# Editing a minibinder against an HNH nuclease domain

A tyrosine sits in a loop just beyond a leucine-rich helix, at the site where a 91-residue minibinder is modelled against an HNH nuclease domain-containing protein from Eubacteriales. The target sequence may be only one domain of that protein. All structures and binding effects described here are computed, and none is measured.

Target: MEAEFNYDLEGSTSTILETERIVKIRKPNKKIGDNLKLLYGYRCQICGQLIGEEFGSHIVEAHHIDYFVSSLNNDASNQLIVCPNHHSIIHDTNPVFDRRRLLYIYKNGLEQKLILNQHLYKARR

Starting binder: SNAFLKEVIRILRAFIKAVRAAKDPDEIRDLIEDFASKLADAVNKYPGADEDVSEIIELIIKKLRDEGEVDDAMVLLLELFIDYIERKLNN

Predicted complex (target, then binder):
């Protein structure tokens, strides 16, 4: 039921110029994303790096795994904490996330596991 | 060997229960300070037992003190932290 609804809205919503309000609603919940950053000590879930701490900065970003979600559910299971480098790579290459194996599958066939996956552990059961 | 992790879980669970039962914001702020005190005592009792868990504890306490409130997003974080610690206990 939820998956069918998500697929329907994903396709039609992304092509309509008036969907900016819908896209804003579907952005990661800031509080949930900010709290997930604490769970990972501000480290990237993909590479484990802690970047910017020597300057008093925490630069990791909350990434929405299912960006074209048709539901308003921004819970923790749909978010990853990533560094700007990996966040840019994901946006540029649009890999598929395998929720059972907790890894990204890129179009060239490369696979990249999450090094840190604590908040997704129960979701993949 | 795992006494620190078990004590942290106990403190986390008691805090979540107390927050859910709390009636007003002054009680929440008191609970936050009690929680921080108990976690600090646990860290001091078991120095160096788990540096990753201790780091997350410090970050959570700072956020709780800065905000002075406990919303549903914070309860979710605490529950995820319990899950993380339980996973460490099973390894």
């Amino acid at each position: 039921m939820e998956a069918e609804f998500n697929y329907d809205l994903e396709g039609s919503t992304s092509t309509i110029l008036e969907t900016e309000r819908i896209v804003k609603i579907r952005k990661p919940n800031k509080k949930i994303g900010d709290n997930l950053k604490l769970l990972y000590g501000y480290r990237c879930q993909i590479c484990g790096q802690l970047i910017g701490e020597e300057f008093g900065s925490h630069i990791v970003e909350a990434h929405h795994i299912d960006y074209f979600v048709s539901s308003l559910n921004n819970d923790a299971s749909n978010q990853l904490i990533v560094c700007p480098n990996h966040h840019s790579i994901i946006h540029d290459t649009n890999p598929v996330f395998d929720r059972r194996r907790l890894l990204y599958i890129y179009k060239n066939g490369l696979e990249q596991k999450l090094i840190l996956n604590q908040h997704l552990y129960k979701a993949r059961r | 060997s795992n006494a620190f992790l078990k004590e942290v879980i106990r403190i986390l669970r008691a805090f979540i229960k107390a927050v859910r039962a709390a009636k007003d914001p002054d009680e929440i702020r008191d609970l936050i300070e009690d929680f921080a005190s108990k976690l600090a005592d646990a860290v001091n009792k078991y120095p160096g037992a788990d540096e990753d868990v201790s780091e997350i504890i410090e970050l959570i306490i700072k956020k709780l003190r800065d905000e002075g409130e406990v919303d549903d997003a914070m309860v979710l974080l605490l529950e995820l932290f319990i899950d993380y610690i339980e996973r460490k206990l099973n390894n």

That tyrosine is the target's Tyr42, and the neighbouring helix carries Lys31, Ile32, Asn35, Leu38 and Leu39. Another target loop contributes Asn117 through Lys122. The binder meets these mainly with its third and fourth helices. Each variant is built on, and compared with, the best design so far, called the incumbent.

## 1. D41A

All told, the D41A variant is predicted to bind much more strongly. The binder's position 41, in helix 2, has no steady contact with the target before or after. Elsewhere, binder Leu76 gains contact with target Ile32, while Leu80 leaves target His119 and Asp83 loses its packing and salt bridge with target Lys122.

These contacts do not readily explain the gain. Alanine favors helices more than aspartate does, so it may steady the binder's fold. D41A is carried forward.

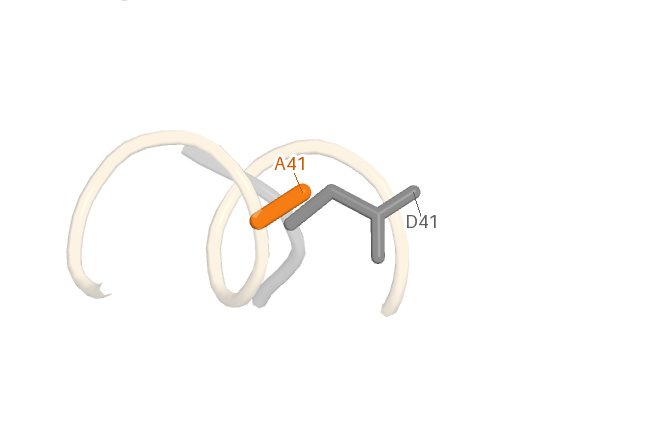
D41A, with the old side chain gray and the new one orange; target residues, blue in the close-ups, are too distant to appear here. In every panel, a dashed line is a polar contact in that particular model; the text follows the consensus of the predictions, so the two can differ.

## 2. L77R

L77R is flagged as probably far looser than the incumbent. The binder's Leu77, in helix 4, rests against target Asn35 and Leu39. With arginine, the complex cannot be modelled reliably. A long, charged side chain is presumably hard to bury against this largely nonpolar surface, and Leu77 stays.

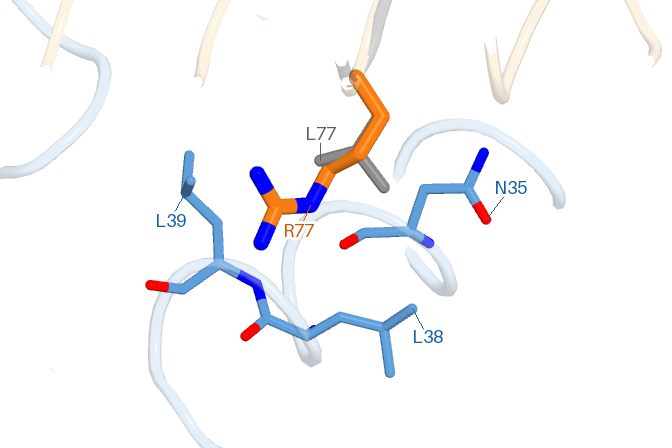
L77R laid onto the earlier design's pose, with target Asn35, Leu38 and Leu39.

## 3. L59Y

As a variant of the incumbent, L59Y is expected to be a much weaker binder. Leu59, in the binder's helix 3, nestles against target Leu38, Gly41 and Tyr42. Tyrosine yields no trustworthy placement of the binder, perhaps because its rigid ring is too large for that space. The edit is dropped.

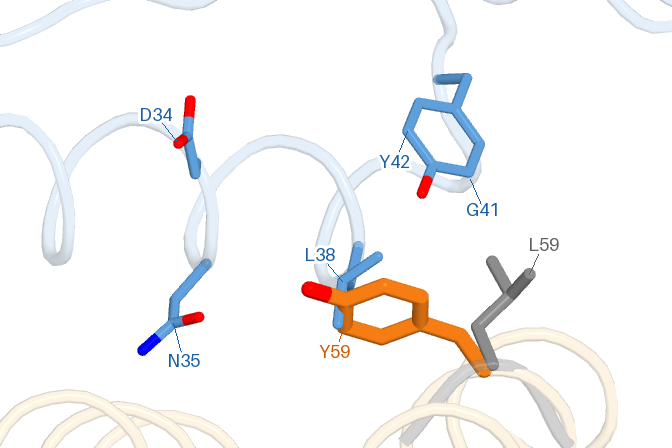
L59Y laid onto the earlier design's pose, with target Asp34, Asn35, Leu38, Gly41 and Tyr42.

## 4. L59V + F81L

Overall, L59V + F81L is predicted to bind far more weakly. Both edits shrink nonpolar side chains: binder Leu59, beside target Leu38, Gly41 and Tyr42, and Phe81, which reaches from helix 4 to target Leu39. The resulting arrangement is too uncertain to read. Underfilling the interface is a plausible cause, but neither edit can be blamed separately. Neither is kept.

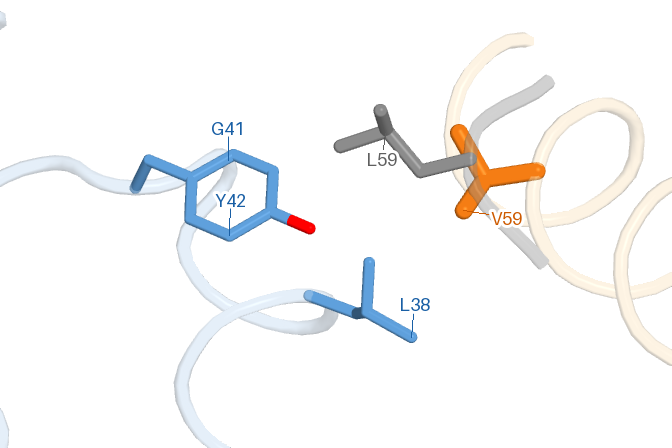
L59V with target Leu38, Gly41 and Tyr42.

## 5. L80Q

L80Q is probably much looser than the incumbent. The binder's Leu80, in helix 4, only grazes target Leu36, Leu39, Ala76 and Gln118, yet glutamine leaves the binder without a dependable pose. Such light contacts hardly explain the loss. Leucine may help shield a nonpolar patch from water, a job that a polar amide does poorly. Leu80 stays.

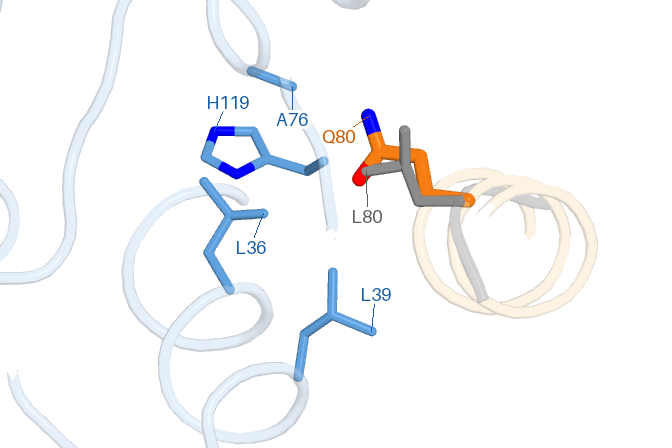
L80Q laid onto the earlier design's pose, with target Leu36, Leu39, Ala76 and His119.

## 6. E55R + E58R

Compared with the incumbent, E55R + E58R is a stronger binder in the predictions. Both positions lie in the binder's helix 3. Glu55 forms a salt bridge with target Arg43. Arg55 instead pairs with target Glu53, hydrogen-bonds to the backbone of Gly41 and lies along Gly41 and Leu50. Position 58 makes no lasting contact in either form. Binder Leu77 also gains contact with target Leu38, and Arg87 bonds to the backbone of target Leu120.

Arginine offers both a charged tip and a long stem for packing, which makes Arg55 the likelier contributor, although the edits are not tested apart. Both are carried forward alongside D41A.

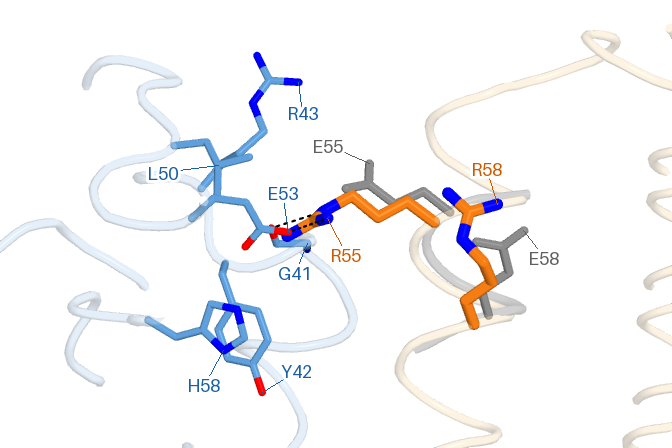
E55R + E58R with target Gly41, Tyr42, Arg43, Leu50, Glu53 and His58.

## 7. L77V + L80G

All told, L77V + L80G is computed to bind much more weakly. In the incumbent, binder Leu77 meets target Asn35 and Leu38, while Leu80 brushes Leu36, Leu39, Ala76, Gln118 and His119. No reliable complex emerges once both are shortened. The pair removes nonpolar bulk and introduces poorer helix formers, and either effect could matter. Both edits are dropped.

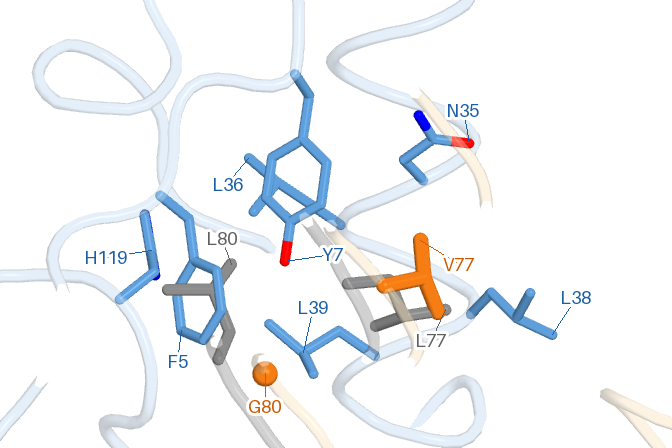
L77V + L80G with target Phe5, Tyr7, Asn35, Leu36, Leu38, Leu39 and His119.

## 8. D71N + A73L

D71N + A73L is flagged as probably far looser. Asp71, in a binder loop, forms a salt bridge with target Lys31, whereas neutral Asn71 finds no steady partner. In helix 4, Leu73 keeps alanine's contact with target Lys31 and its backbone hydrogen bond to Asn35, and also reaches Asp8.

The binder shifts. Its Ile56 and Leu76 lose target Leu39 and Ile32, respectively, though Leu80 gains Leu39 and His119. The missing charge, the added bulk or both may be responsible, and the incumbent stands.

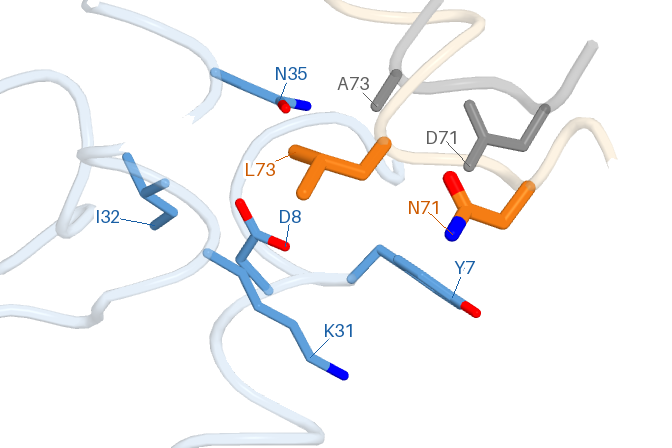
D71N + A73L with target Tyr7, Asp8, Lys31, Ile32 and Asn35.

## 9. R55E + L77V

As a variant of the incumbent, R55E + L77V is a much weaker predicted binder. The binder's Glu55 returns to target Arg43, giving up arginine's contacts with Gly41, Leu50 and Glu53. Val77 touches target Asn35, Leu36 and Leu39, where leucine meets Asn35 and Leu38. The pose moves, bringing binder Ile60 to target Leu38 and Ala73 to Ile32.

The result fits a preference for Arg55, but the accompanying valine prevents a clean test. Neither edit is kept.

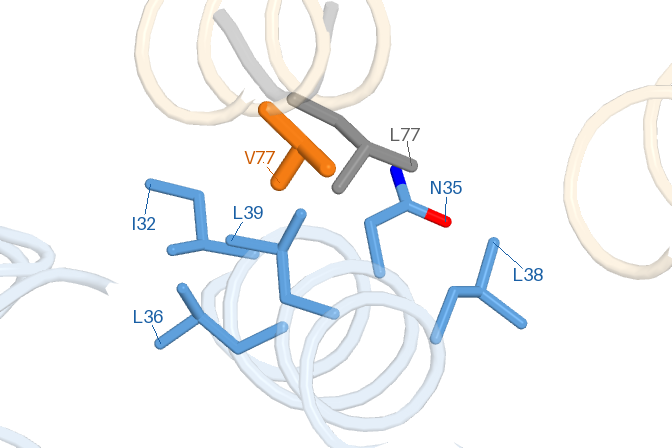
L77V with target Ile32, Asn35, Leu36, Leu38 and Leu39.

## 10. L80K

The L80K variant is predicted to bind more weakly. The binder's Lys80 skims only target Leu39 and Ala76, losing leucine's light contacts with Leu36, Gln118 and His119. Binder Arg87 adds a hydrogen bond to the backbone of target Gln118. As with glutamine, a polar tip seems ill suited to this spot, although lysine's hydrocarbon stem may partly stand in for leucine. The edit is dropped.

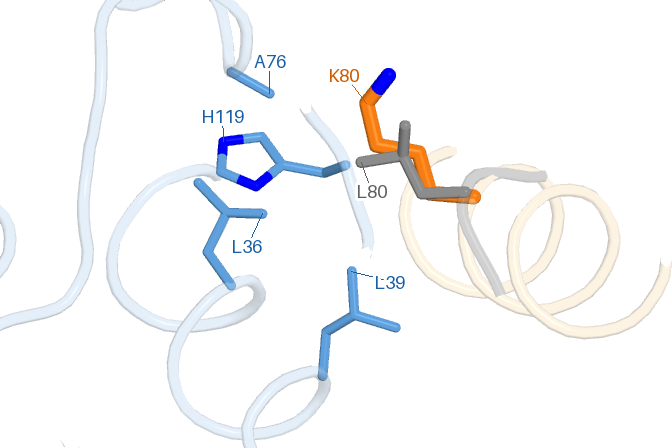
L80K with target Leu36, Leu39, Ala76 and His119.

## 11. D83Y + R87L

D83Y + R87L is probably much looser than the incumbent. In the binder's helix 4, Asp83 scarcely reaches target Tyr121, while Tyr83 lies against Tyr121 and Lys122. Leu87 contacts target Gln118 and Tyr121, but its side chain cannot reproduce arginine's hydrogen bonds to the backbone of Asn117 and Leu120. Binder Leu59 and Leu76 also lose target Leu38 and Ile32.

This loop may value hydrogen bond donors above extra nonpolar surface, though the edits' effects cannot be separated. Both are dropped.

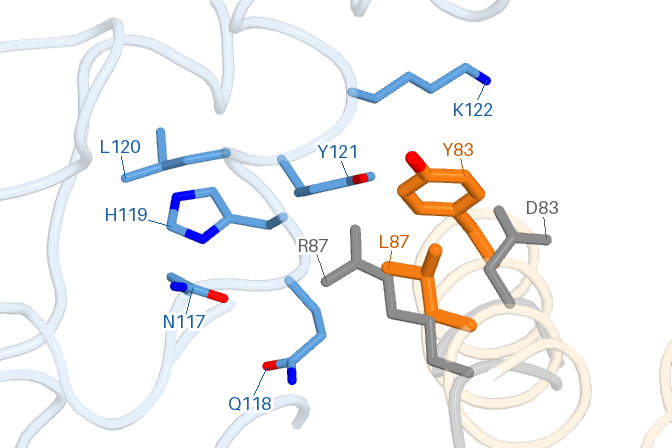
D83Y + R87L with target Asn117, Gln118, His119, Leu120, Tyr121 and Lys122.

## 12. I56F

Relative to the incumbent, I56F is expected to be a far weaker binder. Ile56, in the binder's helix 3, touches target Leu39, and phenylalanine reaches both Leu38 and Leu39. However, binder Leu77 loses Leu38, and Arg87 trades its bond to target Leu120 for bonds to Gln118 and Tyr121. The ring may gain its contact by disturbing its neighbours' fit. Ile56 stays.

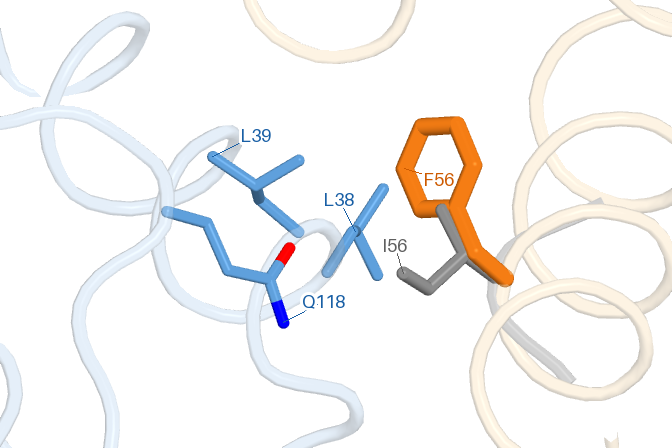
I56F with target Leu38, Leu39 and Gln118.

## 13. L80H

On balance, L80H is modelled as binding more weakly. The binder's His80 settles against target Ala76 and His119, which leucine only brushes, but the light contacts with Leu36, Leu39 and Gln118 disappear. Binder Leu76 also loses target Ile32. Glutamine, lysine and histidine all trail leucine here, suggesting that nonpolar character matters more than closer contact. The incumbent is unchanged.

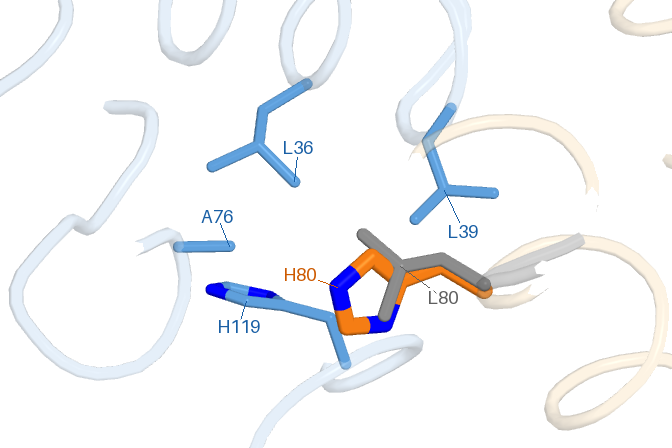
L80H with target Leu36, Leu39, Ala76 and His119.

## 14. I56Y

I56Y is flagged as probably far looser. The binder's Tyr56 keeps isoleucine's contact with target Leu39, adds Tyr40 and Gly41, and hydrogen-bonds to Gln118. Binder Arg87 also gains a bond to the Gln118 backbone. These additions do not explain the decline, but the matching result with phenylalanine suggests that an aromatic ring is too bulky here. The edit is dropped.

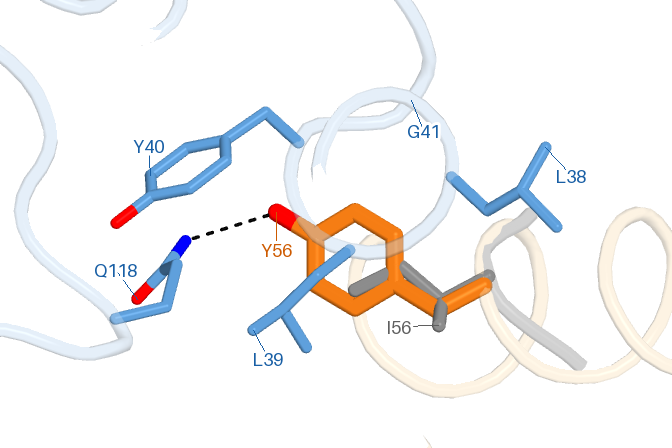
I56Y with target Leu38, Leu39, Tyr40, Gly41 and Gln118.

## 15. D52P + F81Y

As a variant of the incumbent, D52P + F81Y is a much weaker predicted binder. Position 52, in the binder's helix 3, holds no steady target contact as either residue, and Tyr81 touches target Leu39 just as phenylalanine does. Binder Leu59 and Leu77 both lose target Leu38, while Arg87 swaps target Leu120 for Gln118 and Tyr121 as bonding partners. Proline could alter the helix, or the new hydroxyl could upset packing. Neither edit is kept.

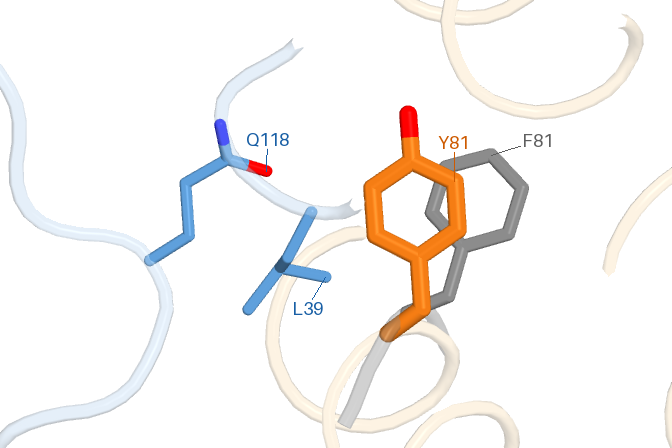
F81Y with target Leu39 and Gln118.

## 16. F81Y

All told, F81Y alone is predicted to bind far more weakly, so the preceding loss need not involve proline. The binder's ring still meets target Leu39, but Leu59 loses target Leu38 and Leu76 loses Ile32. Binder Leu80 gains target His119, and Arg87 makes the same swap as before. The added hydroxyl probably costs space or is hard to bury in these nonpolar surroundings. Phe81 stays.

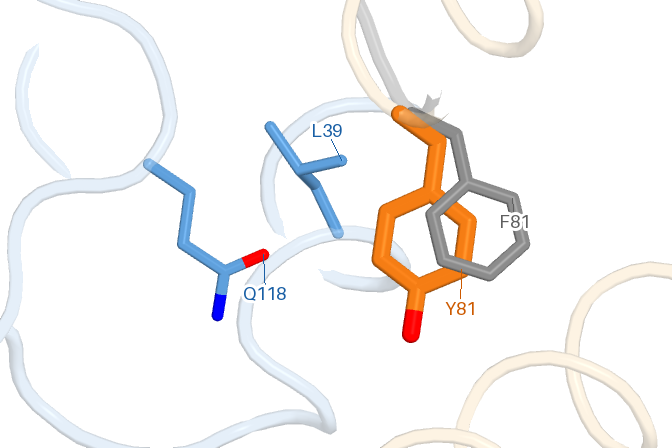
F81Y as a single edit, with target Leu39 and Gln118.

## The resulting design

The best design is variant 6, carrying D41A + E55R + E58R. It is predicted to bind much more strongly than the starting binder, and its interface is modelled with confidence.

Final binder: SNAFLKEVIRILRAFIKAVRAAKDPDEIRDLIEDFASKLAAAVNKYPGADEDVSRIIRLIIKKLRDEGEVDDAMVLLLELFIDYIERKLNN

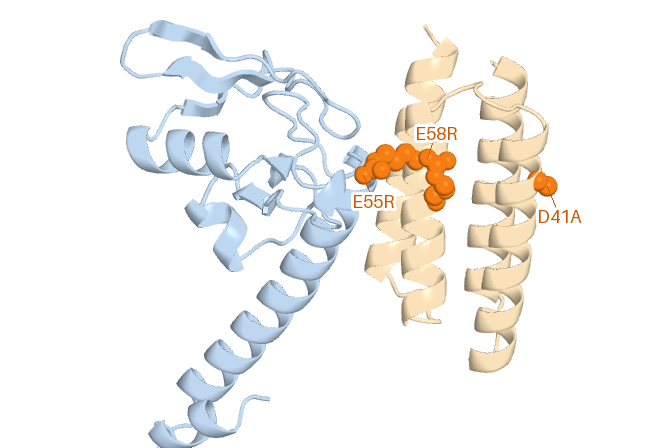
The whole final complex, with the target pale blue, the binder pale orange and the side chains that differ from the start as orange spheres.

## What this target wants

The predictions favor a closely fitted nonpolar centre around the target's Leu38 and Leu39. The binder supplies it with Ile56, Leu59, Leu77 and Phe81, supported by Leu76 against target Ile32 and by the lightly touching Leu80. They disfavor aromatic rings at 56, tyrosine at 59 or 81, arginine at 77 and polar residues at 80. Shrinking the central side chains also fares poorly, though it is tested only in paired edits.

Around that centre, the favored design uses well-placed charges and hydrogen bonds. Binder Arg55 reaches target Glu53 and the Gly41 backbone, Asp71 pairs with target Lys31, and Arg87 bonds to the backbone of target Asn117 and Leu120. Evidence for these three also comes from paired edits. The binder's Lys63 and the backbone of its Ala73 both bond to target Asn35, and its Tyr84 rests against target Gln118, but the importance of these contacts is untested.

Away from the interface, the predictions favor alanine over aspartate at binder position 41. At the interface, they favor preserving the existing fit over adding contacts with bulkier side chains.